# Reshaping a Nanobody Against a DNA Alkylation Repair Protein

A tyrosine stands on a helix of the target, a DNA alkylation repair protein from Bacteroidota, offering a binder both an aromatic ring and a stretch of backbone. Around it lie acidic side chains and small hydrophobic ones. Our binder is a 114-residue nanobody, numbered sequentially rather than by an antibody scheme.

Target sequence: MEHPIYAALLPLAEPNRVKDFSRYFQNYPGGYGEGDVFIGVMVPNRQLVAKEYALQWDEDVLASGLVHECHEVRHTALFALMRRFGAERKRRGHWHDFLRDHFEGINNWDLVDTCAYKIFGRMAFESGDYSTLEAFLASENMWHKRTAVVSTLHMINHGRFDEALAYCQVAAEGAPDILQKGIGWVLKCIWQKDAAVAEAHLEMGYLSGLYSRLVIRIGLEKADKDFRNAFLAMR

Starting nanobody: DVQLQESGGGLVQAGGSLRLSCAASGSIDSFAIVGWWRQAPGKEREFVARITSGGSTGLADSVKGRFTISIDSAENTLALQMNRLKPEDTAVYYCFAAGGKSYWGQGTQVTVSS

Predicted structure:
């Protein structure tokens, strides 16, 4: 039997886009998404399908969708879950735990970035229960580490940088490029809120060897080019 | 290389209190995160509490309201005050520090009798 989410997506598939998705998400041997499967459904169409069906699909459909072999099915299941999370105020803890318990399919940067701060960051901030974020940060799985780091964007949007600065430092050790890009993105978001805080932190991390040139380039992406080049030349 | 040493574990009756301490060979204030994890027999190590270098605390829901984490910078120690202990708090408690590399203590046994 075809999965209900897959069936809803299939009429919107554009097979000619599969090669581009493969390149962008690196599902080839040696890539960070190795073994993933695409059918060529553009993100706006995944969101439309989720919008139409989110309240119709039961939890079994969402659970199996989140771990489905097809990337777009997992992403659409995630969008549907997030719509339930937003709509069902009294059940937000349930959907947080549901996503955590079916998290093995959240295994590329777009899937992580869709949910991290909107669900895990938000719930930690509101409840004060950091056990899920700390477990993600401590995990050997780089997608878990990215989830912990990107989740701190919720705190940044509320003027709190402490968690983000700490998590970026912890996650940076031995980080592959795709995790370094997530770290850089979070530090860029701090820079846009308070450039002095972000610049001081980036300087410390760069001069100590903790942060790569890649982290610096992304973190100062919105800074003046001459400033960024002078910054990189310090080392 | 940083060494962490826990102390203060022991046997206590339910409802009692213990204070764990962790001494570090390097400056405890230099780490991005310092904290406590615990491991009960047959279970995986689980998060208990942490404090960031900026002073933000985070706790597991199971200990919220009962445990307090603190740093004494003058003594260079991390502490965990554990109140209203329950038998399910029985575990080996590990001090940890992270800031690039992660370091773990050897653990101290806490046993809560009913």
């Amino acid at each position: 039997m075809e999965h209900p989410i897959y069936a809803a997506l299939l009429p919107l598939a554009e097979p000619n886009r599969v090669k581009d998705f493969s390149r962008y998400f690196q599902n080839y041997p040696g890539g960070y998404g190795e073994g993933d499967v695409f059918i060529g459904v553009m993100v706006p169409n995944r969101q439309l399908v989720a919008k139409e069906y989110a309240l119709q699909w039961d939890e079994d459909v969402l659970a199996s969708g989140l771990v489905h072999e097809c990337h777009e099915v997992r992403h659409t299941a995630l969008f549907a879950l997030m719509r339930r999370f937003g709509a069902e105020r009294k059940r937000r803890g349930h959907w947080h735990d549901f996503l955590r318990d079916h998290f093995e399919g959240i295994n590329n940067w777009d899937l992580v970035d869709t949910c991290a701060y909107k669900i895990f960051g938000r719930m930690a901030f509101e409840s004060g229960d950091y056990s899920t974020l700390e477990a993600f940060l401590a995990s050997e799985n780089m997608w878990h580490k990215r989830t912990a780091v990107v989740s701190t964007l919720h705190m940044i949007n509320h003027g709190r940088f402490d968690e983000a600065l700490a998590y970026c430092q912890v996650a940076a050790e031995g980080a592959p490029d795709i995790l370094q890009k997530g770290i850089g993105w979070v530090l860029k978001c701090i820079w846009q809120k308070d450039a002095a805080v972000a610049e001081a932190h980036l300087e410390m991390g760069y001069l100590s060897g903790l942060y790569s040139r890649l982290v610096i380039r992304i973190g100062l992406e919105k800074a003046d080019k001459d400033f960024r080049n002078a910054f990189l030349a310090m080392r | 290389d940083v060494q962490l040493q826990e102390s203060g574990g022991g046997l206590v009756q339910a409802g009692g209190s213990l204070r764990l301490s962790c001494a570090a060979s390097g400056s405890i204030d230099s780490f991005a995160i310092v904290g406590w994890w615990r491991q009960a027999p047959g279970k995986e190590r689980e998060f208990v509490a942490r404090i960031t270098s900026g002073g933000s605390t985070g706790l597991a829901d199971s200990v919220k309201g009962r445990f307090t984490i603190s740093i004494d910078s003058a003594e260079n120690t991390l502490a965990l005050q554990m109140n209203r202990l329950k038998p399910e708090d029985t575990a080996v408690y590990y001090c940890f520090a992270a800031g690039g590399k992660s370091y773990w203590g050897q653990g101290t046994q806490v046993t809560v009798s009913s």

All structures and outcomes here come from computation, not from measurements of binding.

In the starting model, the nanobody's Phe47, Arg50 and Leu59 gather around that tyrosine, Tyr130, and its Trp37 rests on the target's Glu134 and Ala138. CDR1 and CDR3 meet a second helix bearing Ala166, Gln169 and Val170. Each candidate makes one swap in the parent, the best design so far.

## Ser56Arg

Ser56, in the nanobody's CDR2, hydrogen-bonds to the target's Asp162. With arginine here, predicted binding is far weaker, and no reliable pose emerges. A positive charge might seem suited to aspartate, but the long side chain may not fit.

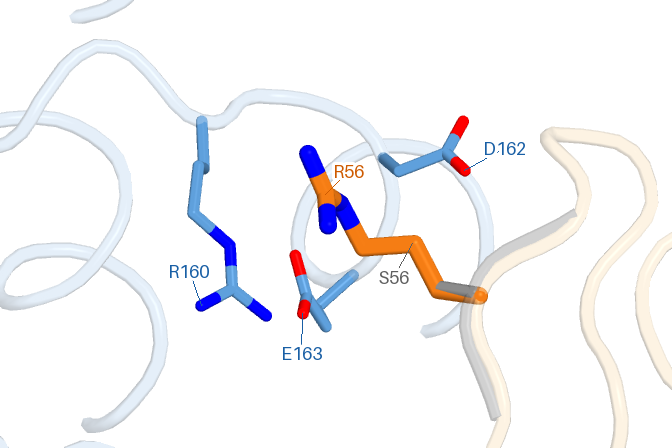
Ser56Arg overlaid on the parent's pose near Arg160, Asp162 and Glu163, with the old side chain gray, the new one orange and target residues blue. In every panel, a dashed line is a polar contact in that particular model; a bond that most other predictions lack is treated as absent in the text.

## Arg50Gly

Arg50 of CDR2 lies against the target's Tyr130 and Glu134 and forms a salt bridge with the latter. Swapping it for glycine greatly weakens predicted binding. The nanobody docks differently, with Gly50 just grazing the target's Met234, which suggests that the arginine helps set the pose.

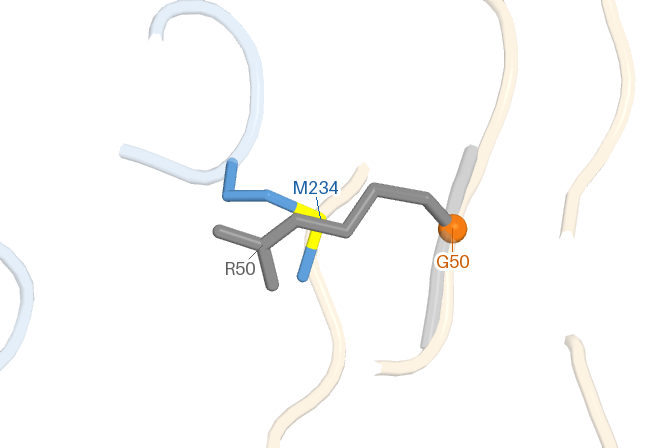
Arg50Gly beside the target's Met234, with the parent overlaid on the candidate's pose.

## Lys101Arg

In CDR3, Lys101 brushes the target's Glu173. Arginine preserves the charge, yet predicted binding is much weaker. The candidate has no dependable pose, and the lysine's faint contact does not explain why.

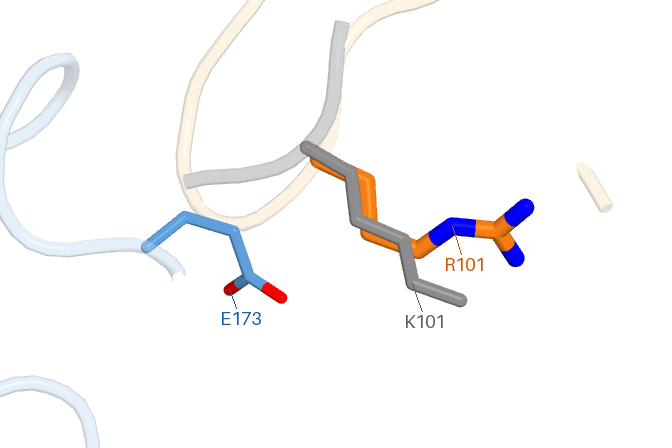
Lys101Arg overlaid on the parent's pose near the target's Glu173.

## Gly58Thr

Gly58 of CDR2 has only glancing contact with the target's Tyr130. The threonine candidate is predicted to bind more weakly. Thr58 packs against Tyr130 and hydrogen-bonds to the target backbone there and at Gly128. However, the nanobody's Phe47 and Arg50 stop packing on the tyrosine, and Leu59 loses its backbone bond to it. The added side chain seems to displace better contacts.

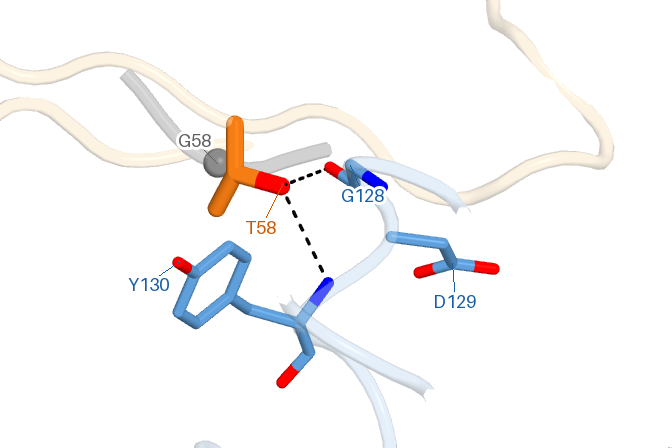
Gly58Thr with the target's Gly128, Asp129 and Tyr130.

## Gly99Val

Gly99, in CDR3, lightly touches the target's Gln169. Valine makes predicted binding stronger, and this candidate becomes the parent. Val99 itself still only skims Gln169, but the neighboring Gly100 gains a backbone-to-backbone hydrogen bond with that residue. Valine permits fewer conformations than glycine, so it may hold the loop in a helpful shape.

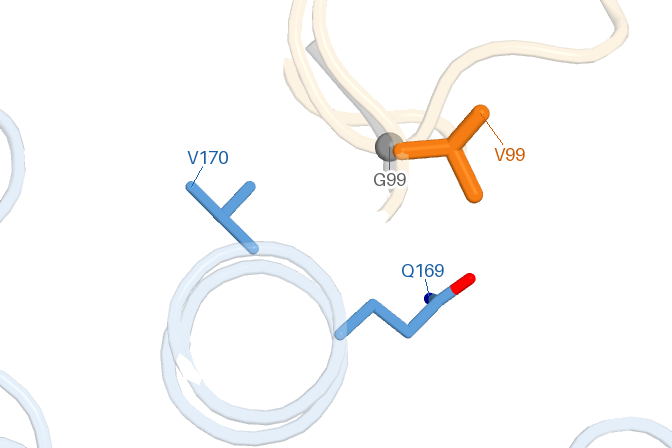
Gly99Val with the target's Gln169 and Val170.

## Arg50Glu

This swap reverses the charge of the nanobody residue that rests on Tyr130 and pairs with Glu134. Predicted binding becomes far weaker, with no trustworthy pose. Glutamate cannot make the salt bridge and would probably repel the target's Glu134.

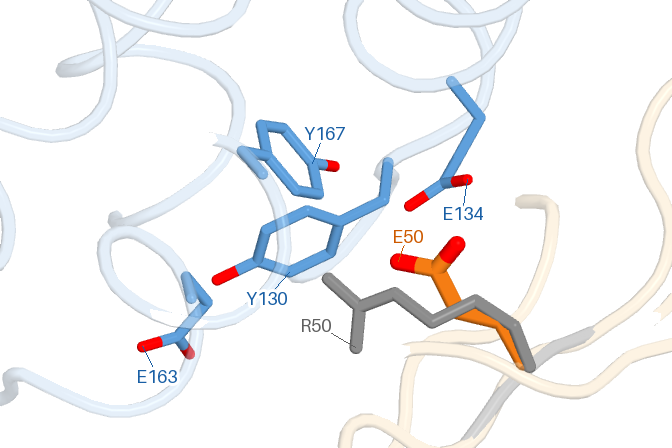
Arg50Glu overlaid on the parent's pose near the target's Tyr130, Glu134, Glu163 and Tyr167.

## Ser56Asp

Aspartate replaces the CDR2 serine that bonds to the target's Asp162. The result is much weaker predicted binding. The hydrogen bond disappears, and Asp56 sits close to the target's Glu163. Repulsion probably contributes, although arginine also fares badly here, so charge is unlikely to be the whole explanation.

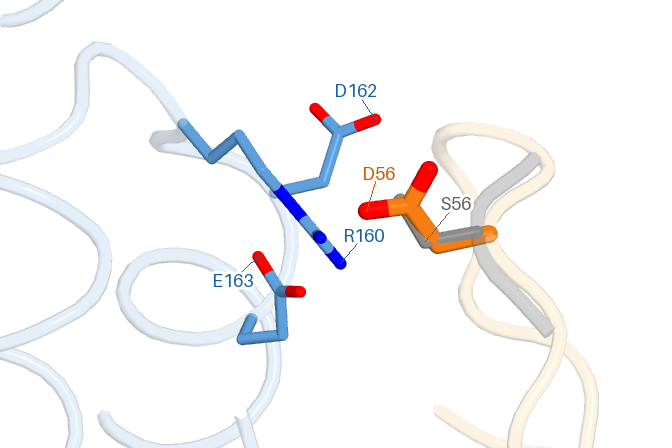
Ser56Asp with the target's Arg160, Asp162 and Glu163.

## Gly54Ile

Gly54 of CDR2 just reaches the target's Asp162. Isoleucine leaves predicted binding far weaker and the pose uncertain. The loop may need glycine's flexibility or small size, but the contacts cannot settle this.

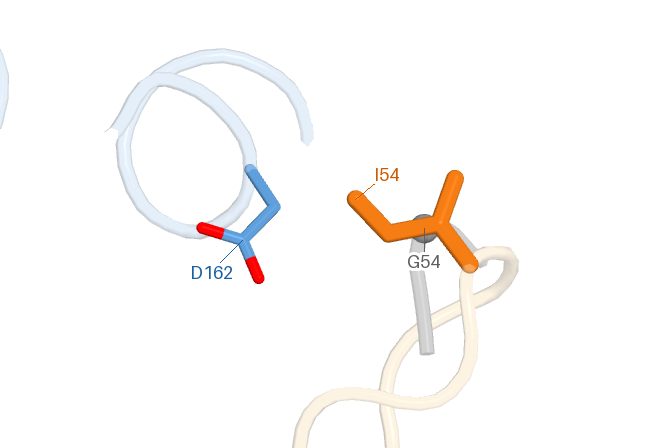
Gly54Ile near the target's Asp162.

## Gly58Tyr

Here an aromatic ring replaces the nanobody glycine that grazes Tyr130. Predicted binding weakens sharply. Tyr58 spreads along the target from Gly128 to Ser131, hydrogen-bonding to side chains and backbone. Elsewhere, Arg50 gains a salt bridge to the target's Glu163, while Thr52 and the Gly54 backbone bond to its Asp162.

Against these gains, the nanobody's Trp37 leaves Glu134, and Phe47 leaves Tyr130 and Ser131. Both swaps at position 58 thus disturb framework packing, which appears to matter more than the added polar contacts.

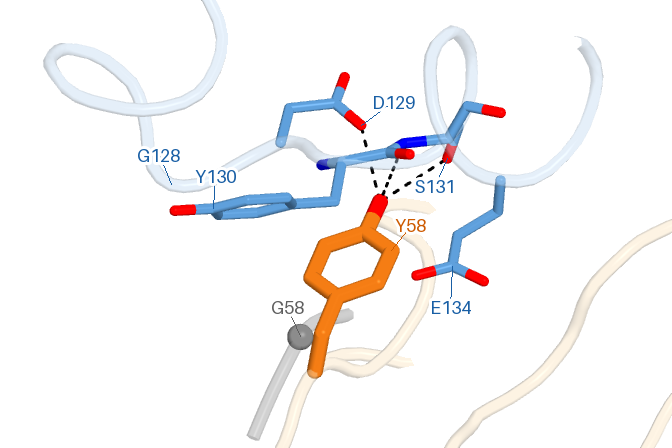
Gly58Tyr with the target's Gly128, Asp129, Tyr130, Ser131 and Glu134.

## Ala32Asn

Ala32, in CDR1, nestles against the target's Ala166 and Gln169. With asparagine, predicted binding is far weaker. Asn32 hydrogen-bonds to Gln169 and the Ala166 backbone and packs on Gln169 and Val170, but the nanobody adopts a different pose. The original fit may leave room for little more than a methyl group.

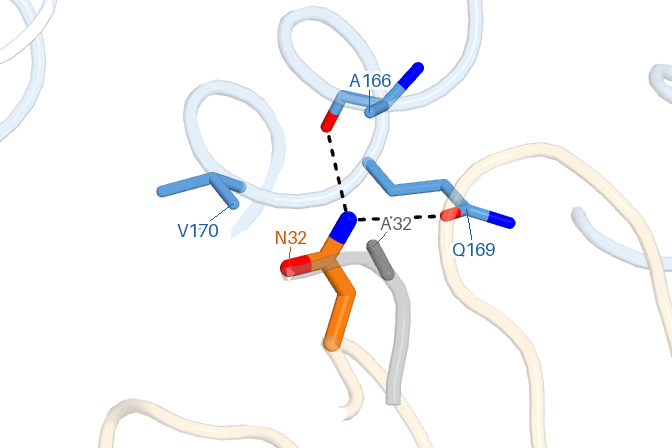
Ala32Asn with the target's Ala166, Gln169 and Val170.

## Ala98Arg

Ala98 of CDR3 rests on the target's Val170. The swap to arginine gives much weaker predicted binding. Arg98 keeps that contact and bonds to the backbone of the target's Leu137, but also approaches its positively charged Lys145. The nanobody's Ser56 and Gly100 lose their hydrogen bonds to Asp162 and Gln169, respectively. Bulk and repulsion are both plausible causes.

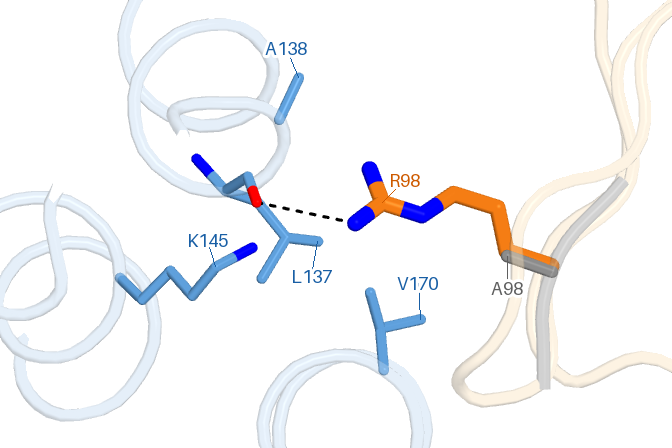
Ala98Arg with the target's Leu137, Ala138, Lys145 and Val170.

## Ser56Val

Valine removes the hydroxyl through which the nanobody's Ser56 bonds to Asp162. Predicted binding is far weaker than the parent's. Val56 merely packs against the aspartate. Since positive, negative and hydrophobic replacements all fall short, this position seems to favor a small, neutral, polar side chain.

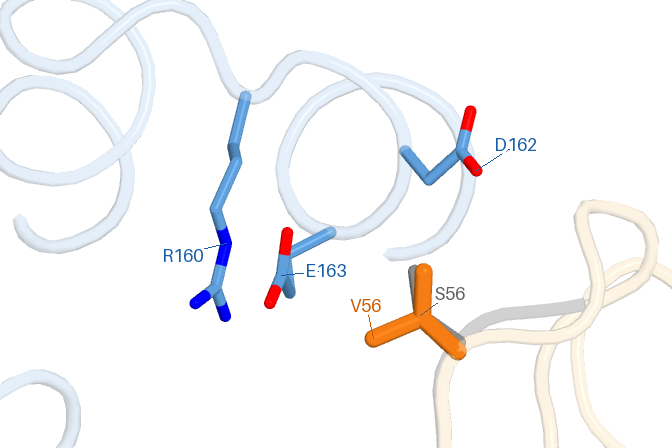
Ser56Val with the target's Arg160, Asp162 and Glu163.

## Gly100Glu

Gly100 in CDR3 makes the parent's backbone bond to the target's Gln169. Glutamate greatly weakens predicted binding. That bond is gone, and Glu100 only brushes the target's Glu173. The loop may need glycine to make its close approach, and an acidic neighbor is unlikely to welcome another acid.

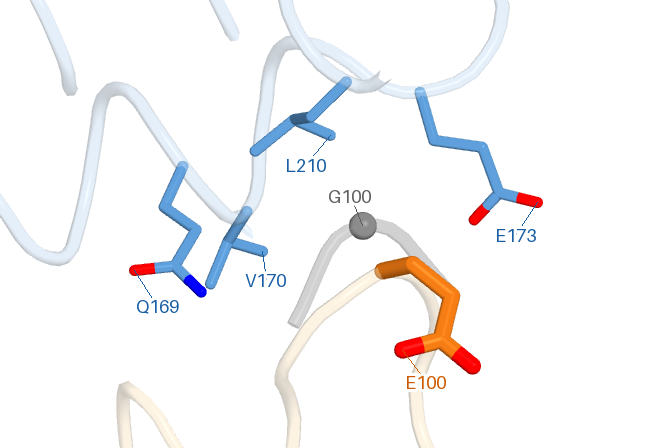
Gly100Glu with the target's Gln169, Val170, Glu173 and Leu210.

## Ile33Val

Ile33 of CDR1 packs against the target's Ala166, Tyr167 and Val170. Valine is just one carbon smaller, but predicted binding is much weaker. Val33 no longer reaches Tyr167 and hardly meets the others, while the nanobody's Ser56 and Leu59 lose their hydrogen bonds. Isoleucine's extra reach probably helps seat the nanobody on this helix.

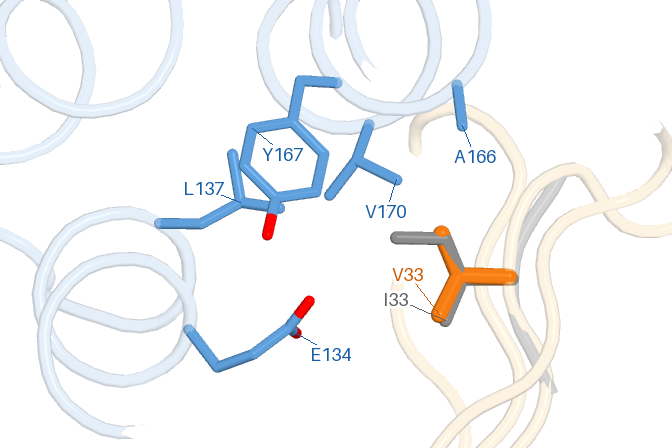
Ile33Val with the target's Glu134, Leu137, Ala166, Tyr167 and Val170.

## Thr52Ile

Thr52, in CDR2, sits against the target's Ala166. Isoleucine yields stronger predicted binding, so the new parent carries both Val99 and Ile52. The larger side chain covers Asp162 and Glu163 as well as Ala166; even acidic residues offer carbon atoms to pack against.

This broader contact apparently outweighs some losses. The nanobody's Ile33 no longer packs on Ala166, and Leu59 gives up its backbone bond to Tyr130. Ser56 now bonds to the target's Arg160 instead of Asp162.

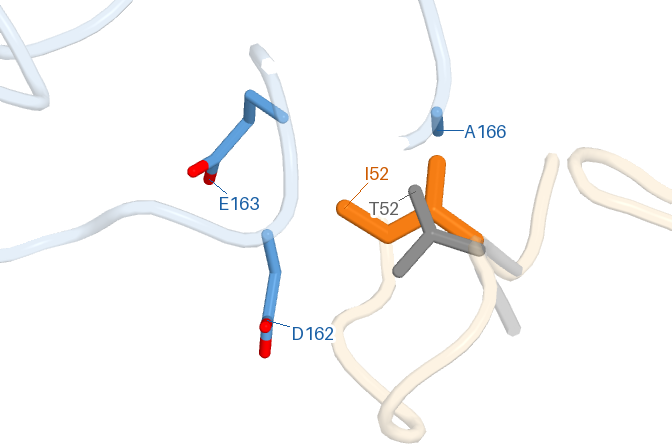
Thr52Ile with the target's Asp162, Glu163 and Ala166.

## Leu59Phe

In this parent, Leu59 of CDR2 only skims the target's Gly128, Asp129 and Tyr130. Phenylalanine leaves predicted binding essentially unchanged, and the swap is not kept. The backbone bond to Tyr130 returns, but the ring finds no packing partner, which may explain the lack of gain.

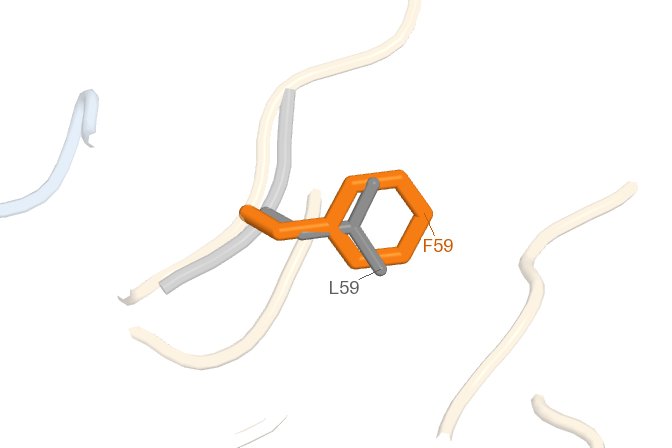
Leu59Phe, with no target residue close enough to be drawn.

## Arg50Asp

A short acidic side chain replaces the CDR2 arginine, which still lies on Tyr130 and pairs with Glu134. Predicted binding is far weaker, and no convincing pose is found. Like glycine and glutamate, aspartate lacks the long, positive side chain that this spot appears to need.

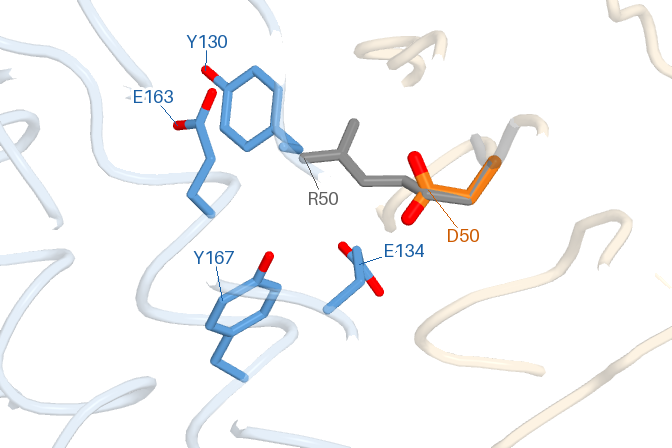
Arg50Asp overlaid on the parent's pose near the target's Tyr130, Glu134, Glu163 and Tyr167.

## What the target wants from a binder

The best design combines Gly99Val and Thr52Ile. Its interface is modelled with confidence, and its predicted binding is far stronger than that of the starting nanobody.

Final nanobody: DVQLQESGGGLVQAGGSLRLSCAASGSIDSFAIVGWWRQAPGKEREFVARIISGGSTGLADSVKGRFTISIDSAENTLALQMNRLKPEDTAVYYCFAAVGKSYWGQGTQVTVSS

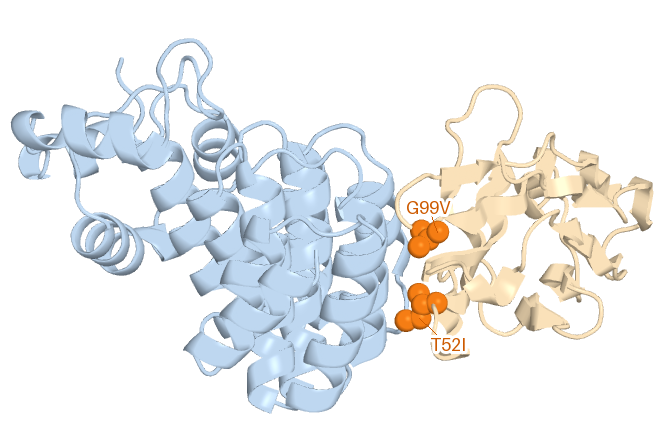
The final complex, with the target pale blue, the nanobody pale orange and the changed side chains as orange spheres.

Around the target's Tyr130 and Glu134, the predictions favor arginine at binder position 50, supported by the framework aromatics Trp37 and Phe47. Those aromatics are never swapped, so their role is inferred from their contacts. Glycine at 58 seems to leave them room.

Along the helix from Asp162 to Val170, the predictions favor closely fitted nonpolar side chains: isoleucine at binder positions 33 and 52, and alanine at 32 and 98. Nearby, CDR2 does best with Gly54 and the small hydroxyl of Ser56. CDR3 does best with Val99, Gly100 bonded to the backbone of the target's Gln169, and Lys101 against its Glu173.

The models argue against acids at binder positions 50, 56 and 100, against added bulk at 32, 54, 58 and 98, and against trimming Ile33. Nor does the acidic surface reward arginine indiscriminately, as positions 56, 98 and 101 show. Above all, the predictions favor preserving the existing fit over adding hydrogen bonds at its expense.